Q: The target is the ribosomal silencing factor RsfS from Candidatus Edwardsbacteria: MVSPGQQLAREIAHLTLNKKAFDVTVLDVRGLSTAADFFVIASGATDIQIRAIRRAIEEGLQPKGIKALHIEGEKTASWLLMDYVDVVVHIMQPRVRDYYNLEALWGDAPREEVKD
The starting design is a 93-residue minibinder: MKVEQDPFFFEDRDDDVDAVLFLLRRAKRRAKAGKPVSLSDLEGLSAMVDALLGPVVEEPKSRLEDDDDDDDDDSNEEAIRFIDELIEKLEKR

Computed backbone of the complex, before any changes:
Amino acid sequence: MVSPGQQLAREIAHLTLNKKAFDVTVLDVRGLSTAADFFVIASGATDIQIRAIRRAIEEGLQPKGIKALHIEGEKTASWLLMDYVDVVVHIMQPRVRDYYNLEALWGDAPREEVKD
Amino acid sequence: MKVEQDPFFFEDRDDDVDAVLFLLRRAKRRAKAGKPVSLSDLEGLSAMVDALLGPVVEEPKSRLEDDDDDDDDDSNEEAIRFIDELIEKLEKR
Repeated sequence: MVSPGQQLAREIAHLTLNKKAFDVTVLDVRGLSTAADFFVIASGATDIQIRAIRRAIEEGLQPKGIKALHIEGEKTASWLLMDYVDVVVHIMQPRVRDYYNLEALWGDAPREEVKD
Repeated sequence: MKVEQDPFFFEDRDDDVDAVLFLLRRAKRRAKAGKPVSLSDLEGLSAMVDALLGPVVEEPKSRLEDDDDDDDDDSNEEAIRFIDELIEKLEKR
């Protein structure tokens, strides 16, 4: 049975694909990270694409009444974060994603690649 | 060691600092609310701070706060102090 947080993370991940996000991954970090239950990590090649991905997520979730509590990184959009309570979304340029390597930091987390 | 590199990407550092602070403050808030704090979480947060700051001349002196308390039932206080020290390192830059 998929938890509500896992359902939300998967939905967000699919919304990122509407704007051609790539390397979209859901990490189940329950018990591994205090910061979240799930991370959604997606790549965008440019700041313009990353802002479009953020907007796609917001527009996709608005009809359900789900709104991010906080969004960080909007100014440069090289590492943009969205706070959906139990789910934290990371939209990153590939260079930034490779440098911080968040998936390796929680490498034991069950992970799911999300594709069309 | 041939790789004495400084991986700073200065044009993006302000956003990187904000991203890491967001994660740290979020972890602190959840720890205060009683969520369990895992060792891997603290290690991951510390590693992100280290990557952001680059070659470290010296680490924070967090051991000033004690290591032998009787923290018998609420160990999140140590985790919260550790997270606060990471936050302070970033805010001092």
Where do they meet?

A: Binder helix 1 lies across the target's strands, over His70, Trp79, Leu81 and Asp83, with target loops around Thr76 and Thr34 at either end. Binder helix 2 reaches the target's helical Tyr99, Tyr100 and Leu105. Nothing here is measured: structures and outcomes alike are computed.

Q: Does mutating the binder with p.Phe9Ile + p.Asp12Asn + p.Leu23Val make it stick better?

A: No, predicted binding stays roughly level, so the start remains the running best. Loop residue 9 leaves target Tyr99, and Asn12 only grazes the target. In helix 1, the shorter Val23 loosens the packing on target Leu81 and His90, at no evident cost.

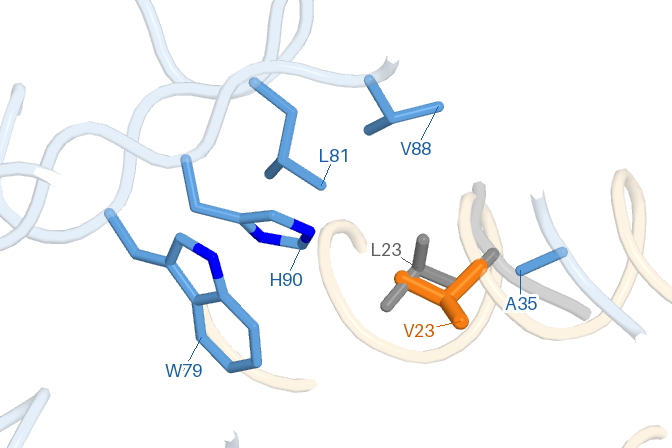
The p.Leu23Val mutation near target Leu81 and His90, with the old side chain gray, the new one orange and target residues blue. Dashes in these pictures mark polar contacts in a single prediction; the text counts only contacts that most of the models share.

Q: How is binding affected by p.Asp18Thr + p.Arg30Lys + p.Ala51Gly?

A: Negatively, in the prediction, so the mutant is dropped. It has no reliable pose, leaving the cause uncertain. Binder Arg30 had formed salt bridges with target Asp37 and Asp86, which lysine may reproduce poorly, and glycine could destabilize helix 2 beside target Tyr99.

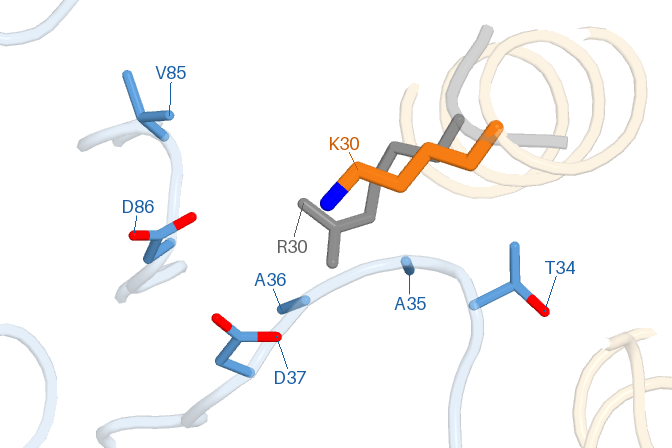
Position 30 in p.Arg30Lys, with target Thr34, Asp37 and Asp86.

Q: True or false: with p.Ser38Val + p.Ser40Ile, the binder no longer matches the running best.

A: False; it is predicted to bind about as well, and is not kept. Loop residue 38 trades a hydrogen bond to the target's Leu32 backbone for packing on that residue. Ile40 merely brushes target Leu32 and Trp106.

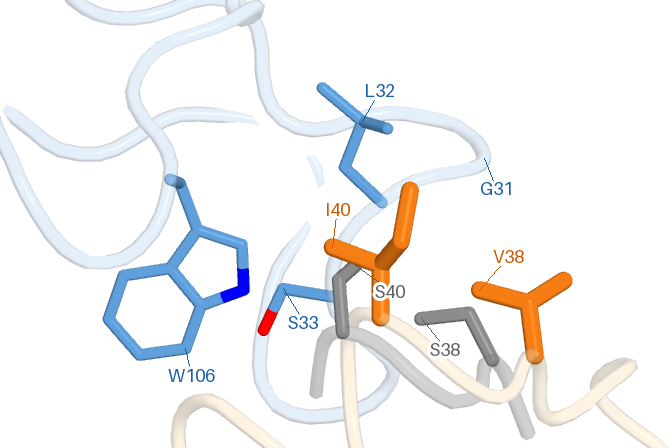
The p.Ser38Val + p.Ser40Ile pair, with target Leu32 and Trp106.

Q: Is binding lost with p.Pro7Phe + p.Phe9Met?

A: No, it is preserved in the prediction, and the start stays. Neither new loop residue holds a steady contact. Binder Phe9's packing on target Tyr99 disappears again, suggesting it is dispensable.

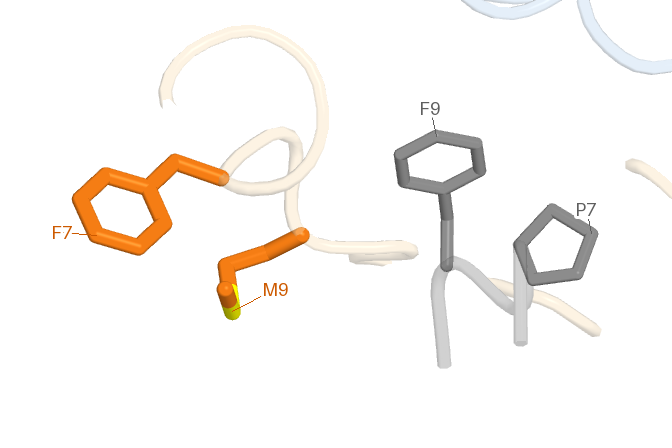
The p.Pro7Phe + p.Phe9Met pair, with the old binder laid onto the new pose and no target residue close enough to draw.

Q: Does p.Ala27Ile + p.Leu52Phe improve binding?

A: No, predicted binding hardly moves, so neither is kept. Ile27 rests on target Thr34 and Ala35 as alanine did, and Phe52 still only skims target Tyr100. Elsewhere, binder Asp41 gains a hydrogen bond to target Trp106, while binder Arg30 loses its bridge to target Asp37.

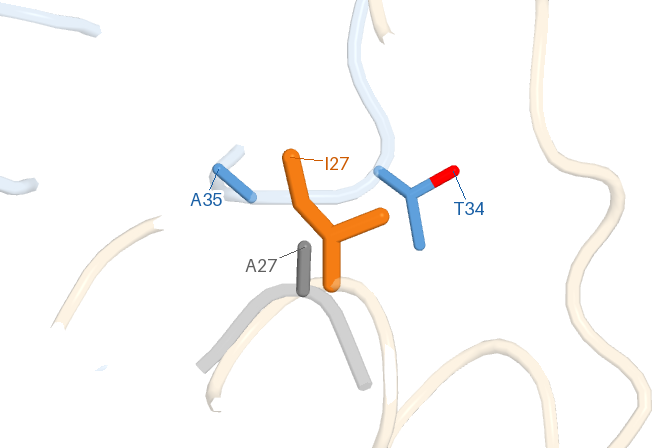
A close-up of p.Ala27Ile beside target Thr34 and Ala35.

Q: What does p.Ala19Gln + p.Ala47Gly do to binding?

A: Very little, as modelled, and the start stands. In helix 1, Gln19 extends beyond target Trp79 to Glu72 and Leu81, and hydrogen-bonds to the Trp79 backbone. Gly47 gives up a faint touch on target Leu105, and binder Asp15 loses its bond to the target's Thr76 backbone, perhaps offsetting the gain.

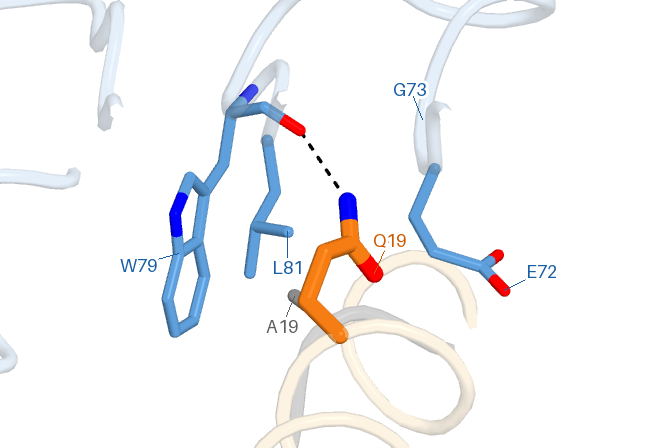
Position 19 in p.Ala19Gln, with target Glu72, Trp79 and Leu81.

Q: True or false: p.Ser38Arg + p.Ala51Leu weakens binding.

A: False; predicted binding improves, making this the running best. Leu51 keeps alanine's backbone hydrogen bond to target Tyr99 and its packing on Tyr99 and Tyr100, but may cover those rings better. Arg38 has no steady contact, and some bonds to target Thr34 vanish, so the contacts alone don't explain the gain.

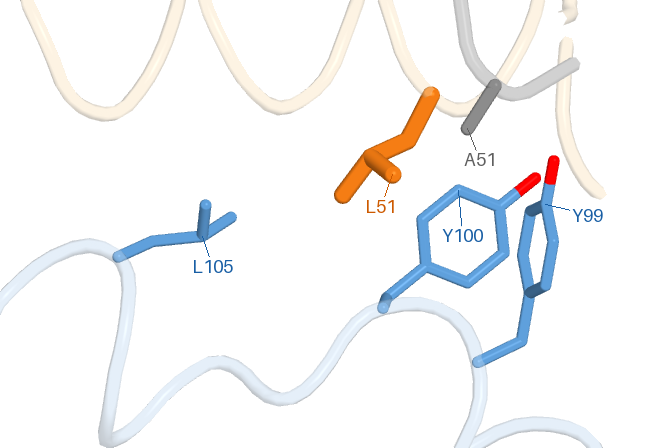
A close-up of p.Ala51Leu with target Tyr99, Tyr100 and Leu105.

Q: Is binding lost with p.Asp18Gln + p.Leu51Ala?

A: Yes, predicted binding declines, and the mutant is discarded. Gln18 removes a like-charge pairing with target Glu72, which ought to help, but Ala51 no longer packs on target Tyr99. That points toward leucine at 51, though neither mutation is tested alone.

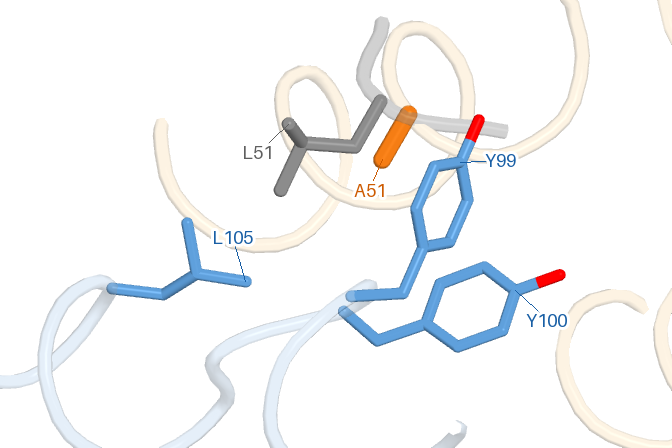
Position 51 in p.Leu51Ala, with target Tyr99 and Tyr100.

Q: Does p.Asp15Tyr + p.Phe22Trp make the binder stick better?

A: No, it is predicted to bind worse and is set aside. In helix 1, Trp22 keeps phenylalanine's packing on target His70, Leu81 and Asp83, reaches Glu72 and hydrogen-bonds to Asp83. Tyr15, however, loses aspartate's hydrogen bond to target Thr76, the likelier source of harm.

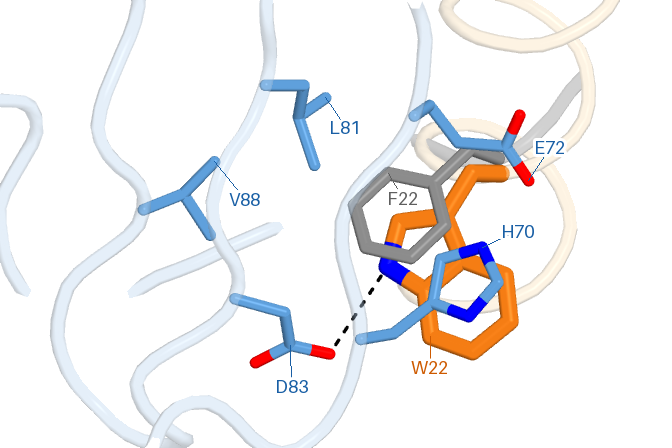
A close-up of p.Phe22Trp among target His70, Glu72, Leu81 and Asp83.

Q: How is binding affected by p.Asp16His + p.Met48Leu?

A: Positively, in the prediction, and both carry forward. His16 retains aspartate's contacts with target Trp79 and Tyr100, adding a hydrogen bond to Ser78 and packing on Val96; its ring can do both jobs. In helix 2, Leu48 fills methionine's hydrophobic patch of target Trp79, Tyr100, Leu105 and Trp106, and also meets Leu102. Either could contribute.

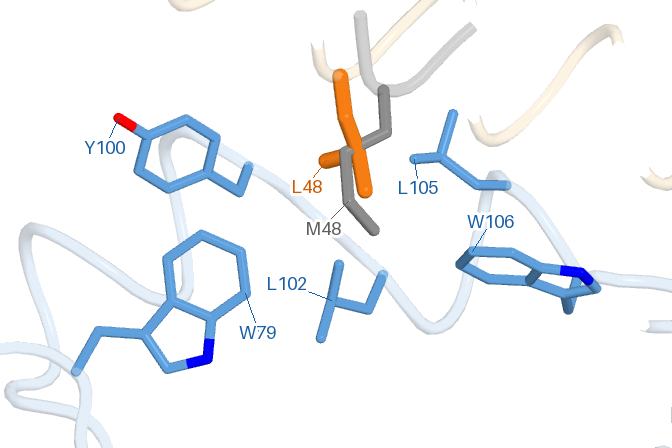
Position 48 in p.Met48Leu, with target Trp79, Tyr100, Leu102, Leu105 and Trp106.

Q: True or false: with p.Asp6Ser + p.Asp15Gln + p.Leu48Ala, the binder falls behind the running best.

A: True, it is predicted to bind less well and is dropped. Ala48 is too short to reach that hydrophobic patch. Gln15 hydrogen-bonds to target Thr76 and Ser78 but loses aspartate's hold on the Thr76 backbone and Gly73. Both changes plausibly cost something, whereas loop residue 6 has no steady contact either way.

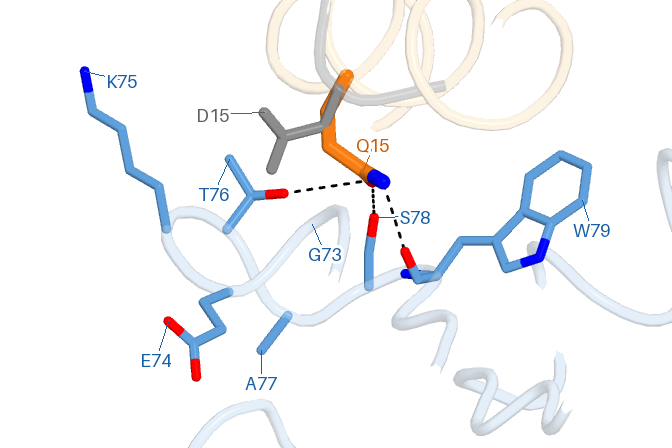
A close-up of p.Asp15Gln with target Gly73, Thr76 and Ser78.

Q: Is binding lost with p.Leu23Trp + p.Leu51Tyr?

A: Yes, predicted binding falls sharply, and neither is kept. Trp23 leaves target Leu81 and reaches Phe39, Trp79, Leu102 and Trp106. Tyr51 stays on the two target tyrosines but loses the backbone bond to Tyr99. The larger rings may wedge the helices out of position, despite touching more residues.

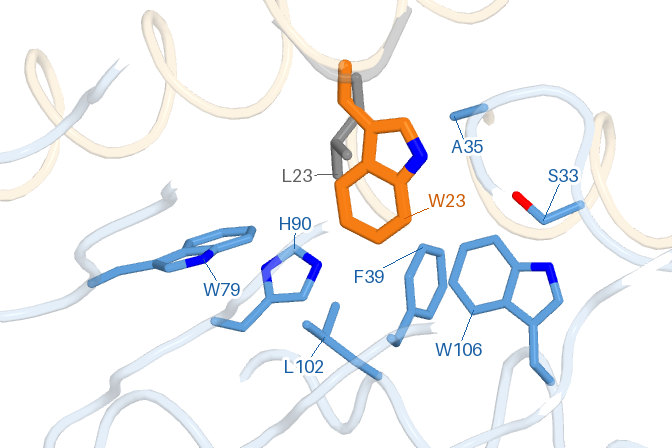
Position 23 in p.Leu23Trp, with target Phe39, Trp79, His90 and Trp106.

Q: Does p.Phe9Arg + p.Ala19Val + p.Phe22Tyr tighten binding?

A: Yes, predicted binding improves, giving a new running best. Val19 spreads from target Trp79 onto Glu72 and Leu81. Tyr22 keeps its ring on target His70 and Leu81 and adds a hydrogen bond to Asp83, an acid well suited to its hydroxyl. Residue 9 has no steady contact before or after, so the helix mutations are the likelier contributors.

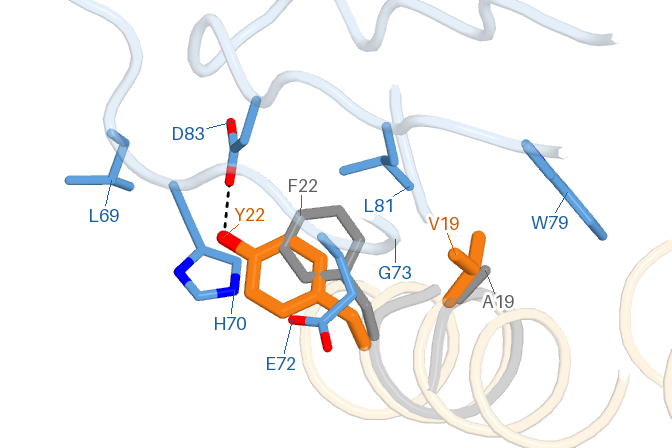
The p.Ala19Val + p.Phe22Tyr pair, with target His70, Trp79, Leu81 and Asp83.

Q: How does binding respond to p.Val20Ile + p.Asp41Tyr?

A: It barely does, as modelled, so the running best stands. Ile20 sits on target Trp79 just as valine did. In helix 2, Tyr41 leaves target Thr34 and picks up Ser33, Phe39 and Trp106. Meanwhile, binder Ala27 slips off target Thr34 and Ala35, so gains and losses may cancel.

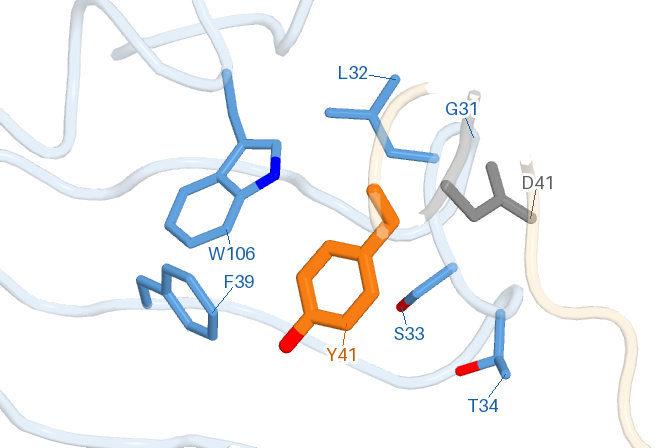
A close-up of p.Asp41Tyr with target Leu32, Ser33, Phe39 and Trp106.

Q: True or false: p.Met1Ser + p.Arg29Gln + p.Asp41Glu weakens binding.

A: False; it is predicted to bind better, and all three carry forward. Asp41 only packed on target Leu32 and Thr34, whereas the longer Glu41 hydrogen-bonds to target Ser33, Thr34 and Trp106. Binder residues 1 and 29 make no steady contact, so glutamate's reach is the most plausible explanation.

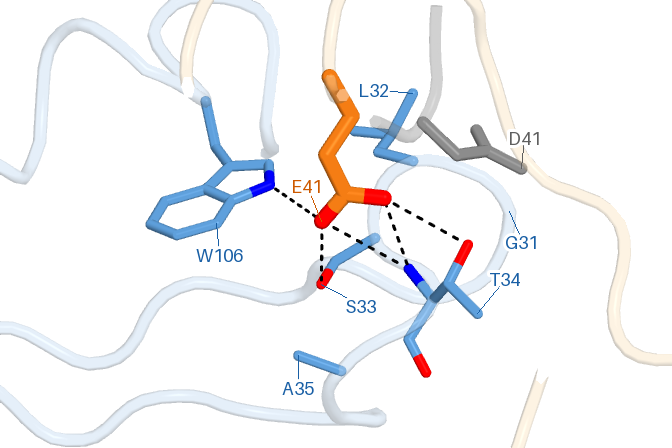
Position 41 in p.Asp41Glu, with target Ser33, Thr34 and Trp106.

Q: Is binding lost with p.Asp18Gly + p.Arg26Lys + p.Asp73Val?

A: No, predicted binding holds level, and the mutant is not adopted. Lys26 preserves arginine's salt bridge to target Asp83 and its bonds to the Ala35 and Val85 backbones. Gly18 removes both the like charge and the packing at target Glu72. Binder loop residue 73 has no steady contact.

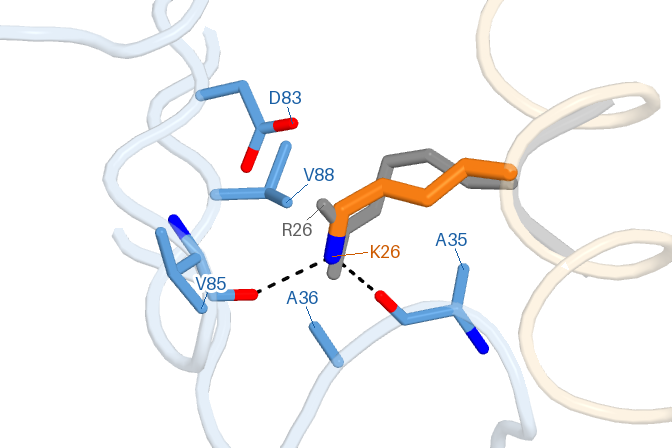
A close-up of p.Arg26Lys with target Ala35, Asp83 and Val85.

Q: Does p.Asp15Tyr + p.Val19His + p.Leu52Ala strengthen binding?

A: No, predicted binding is far worse, so it is discarded. Tyr15 loses aspartate's hydrogen bonds to target Lys75 and Thr76, and binder Asp12 also lets go of Thr76. His19 gains a bond to the target's Trp79 backbone but leaves Leu81, while Ala52 retreats from target Tyr100. These losses may compound.

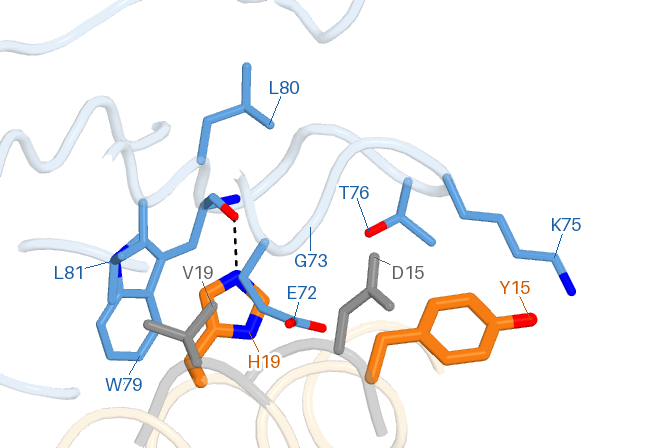
The p.Asp15Tyr + p.Val19His pair, with target Lys75, Thr76, Trp79 and Leu81.

Q: Which design is best overall?

A: The one carrying p.Met1Ser + p.Phe9Arg + p.Asp16His + p.Ala19Val + p.Phe22Tyr + p.Arg29Gln + p.Ser38Arg + p.Asp41Glu + p.Met48Leu + p.Ala51Leu. It is predicted to bind far better than the start, with a confidently modelled interface.

Its sequence is: SKVEQDPFRFEDRDDHVDVVLYLLRRAKQRAKAGKPVRLSELEGLSALVDLLLGPVVEEPKSRLEDDDDDDDDDSNEEAIRFIDELIEKLEKR

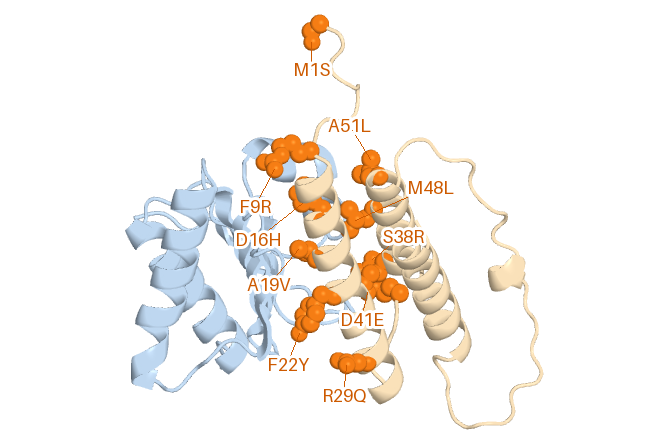
The final complex, with the target pale blue, the binder pale orange and side chains that differ from the start as orange spheres.

Q: What does this target want from a binder?

A: The predictions favor a hydrophobic center with hydrogen bonds around it, though mutations come in groups and individual credit is inferred. Binder Val19, Val20 and Leu23 cover target Trp79 and Leu81, while leucines at 48 and 51 meet the target's tyrosine-bearing helix.

Around these, the favored binder residues are aspartate at 15 for the target's Thr76 loop, histidine at 16 for Ser78 and Tyr100, tyrosine at 22 for Asp83, and glutamate at 41 for Ser33, Thr34 and Trp106. Arginine or lysine at 26 and arginine at 30 answer the target's aspartates.

The predictions caution against replacing binder Asp15, shrinking 48 or 51, and placing large aromatics at 23 and 51 together. Extra bulk at 20, 27 or 40 brings no evident predicted benefit.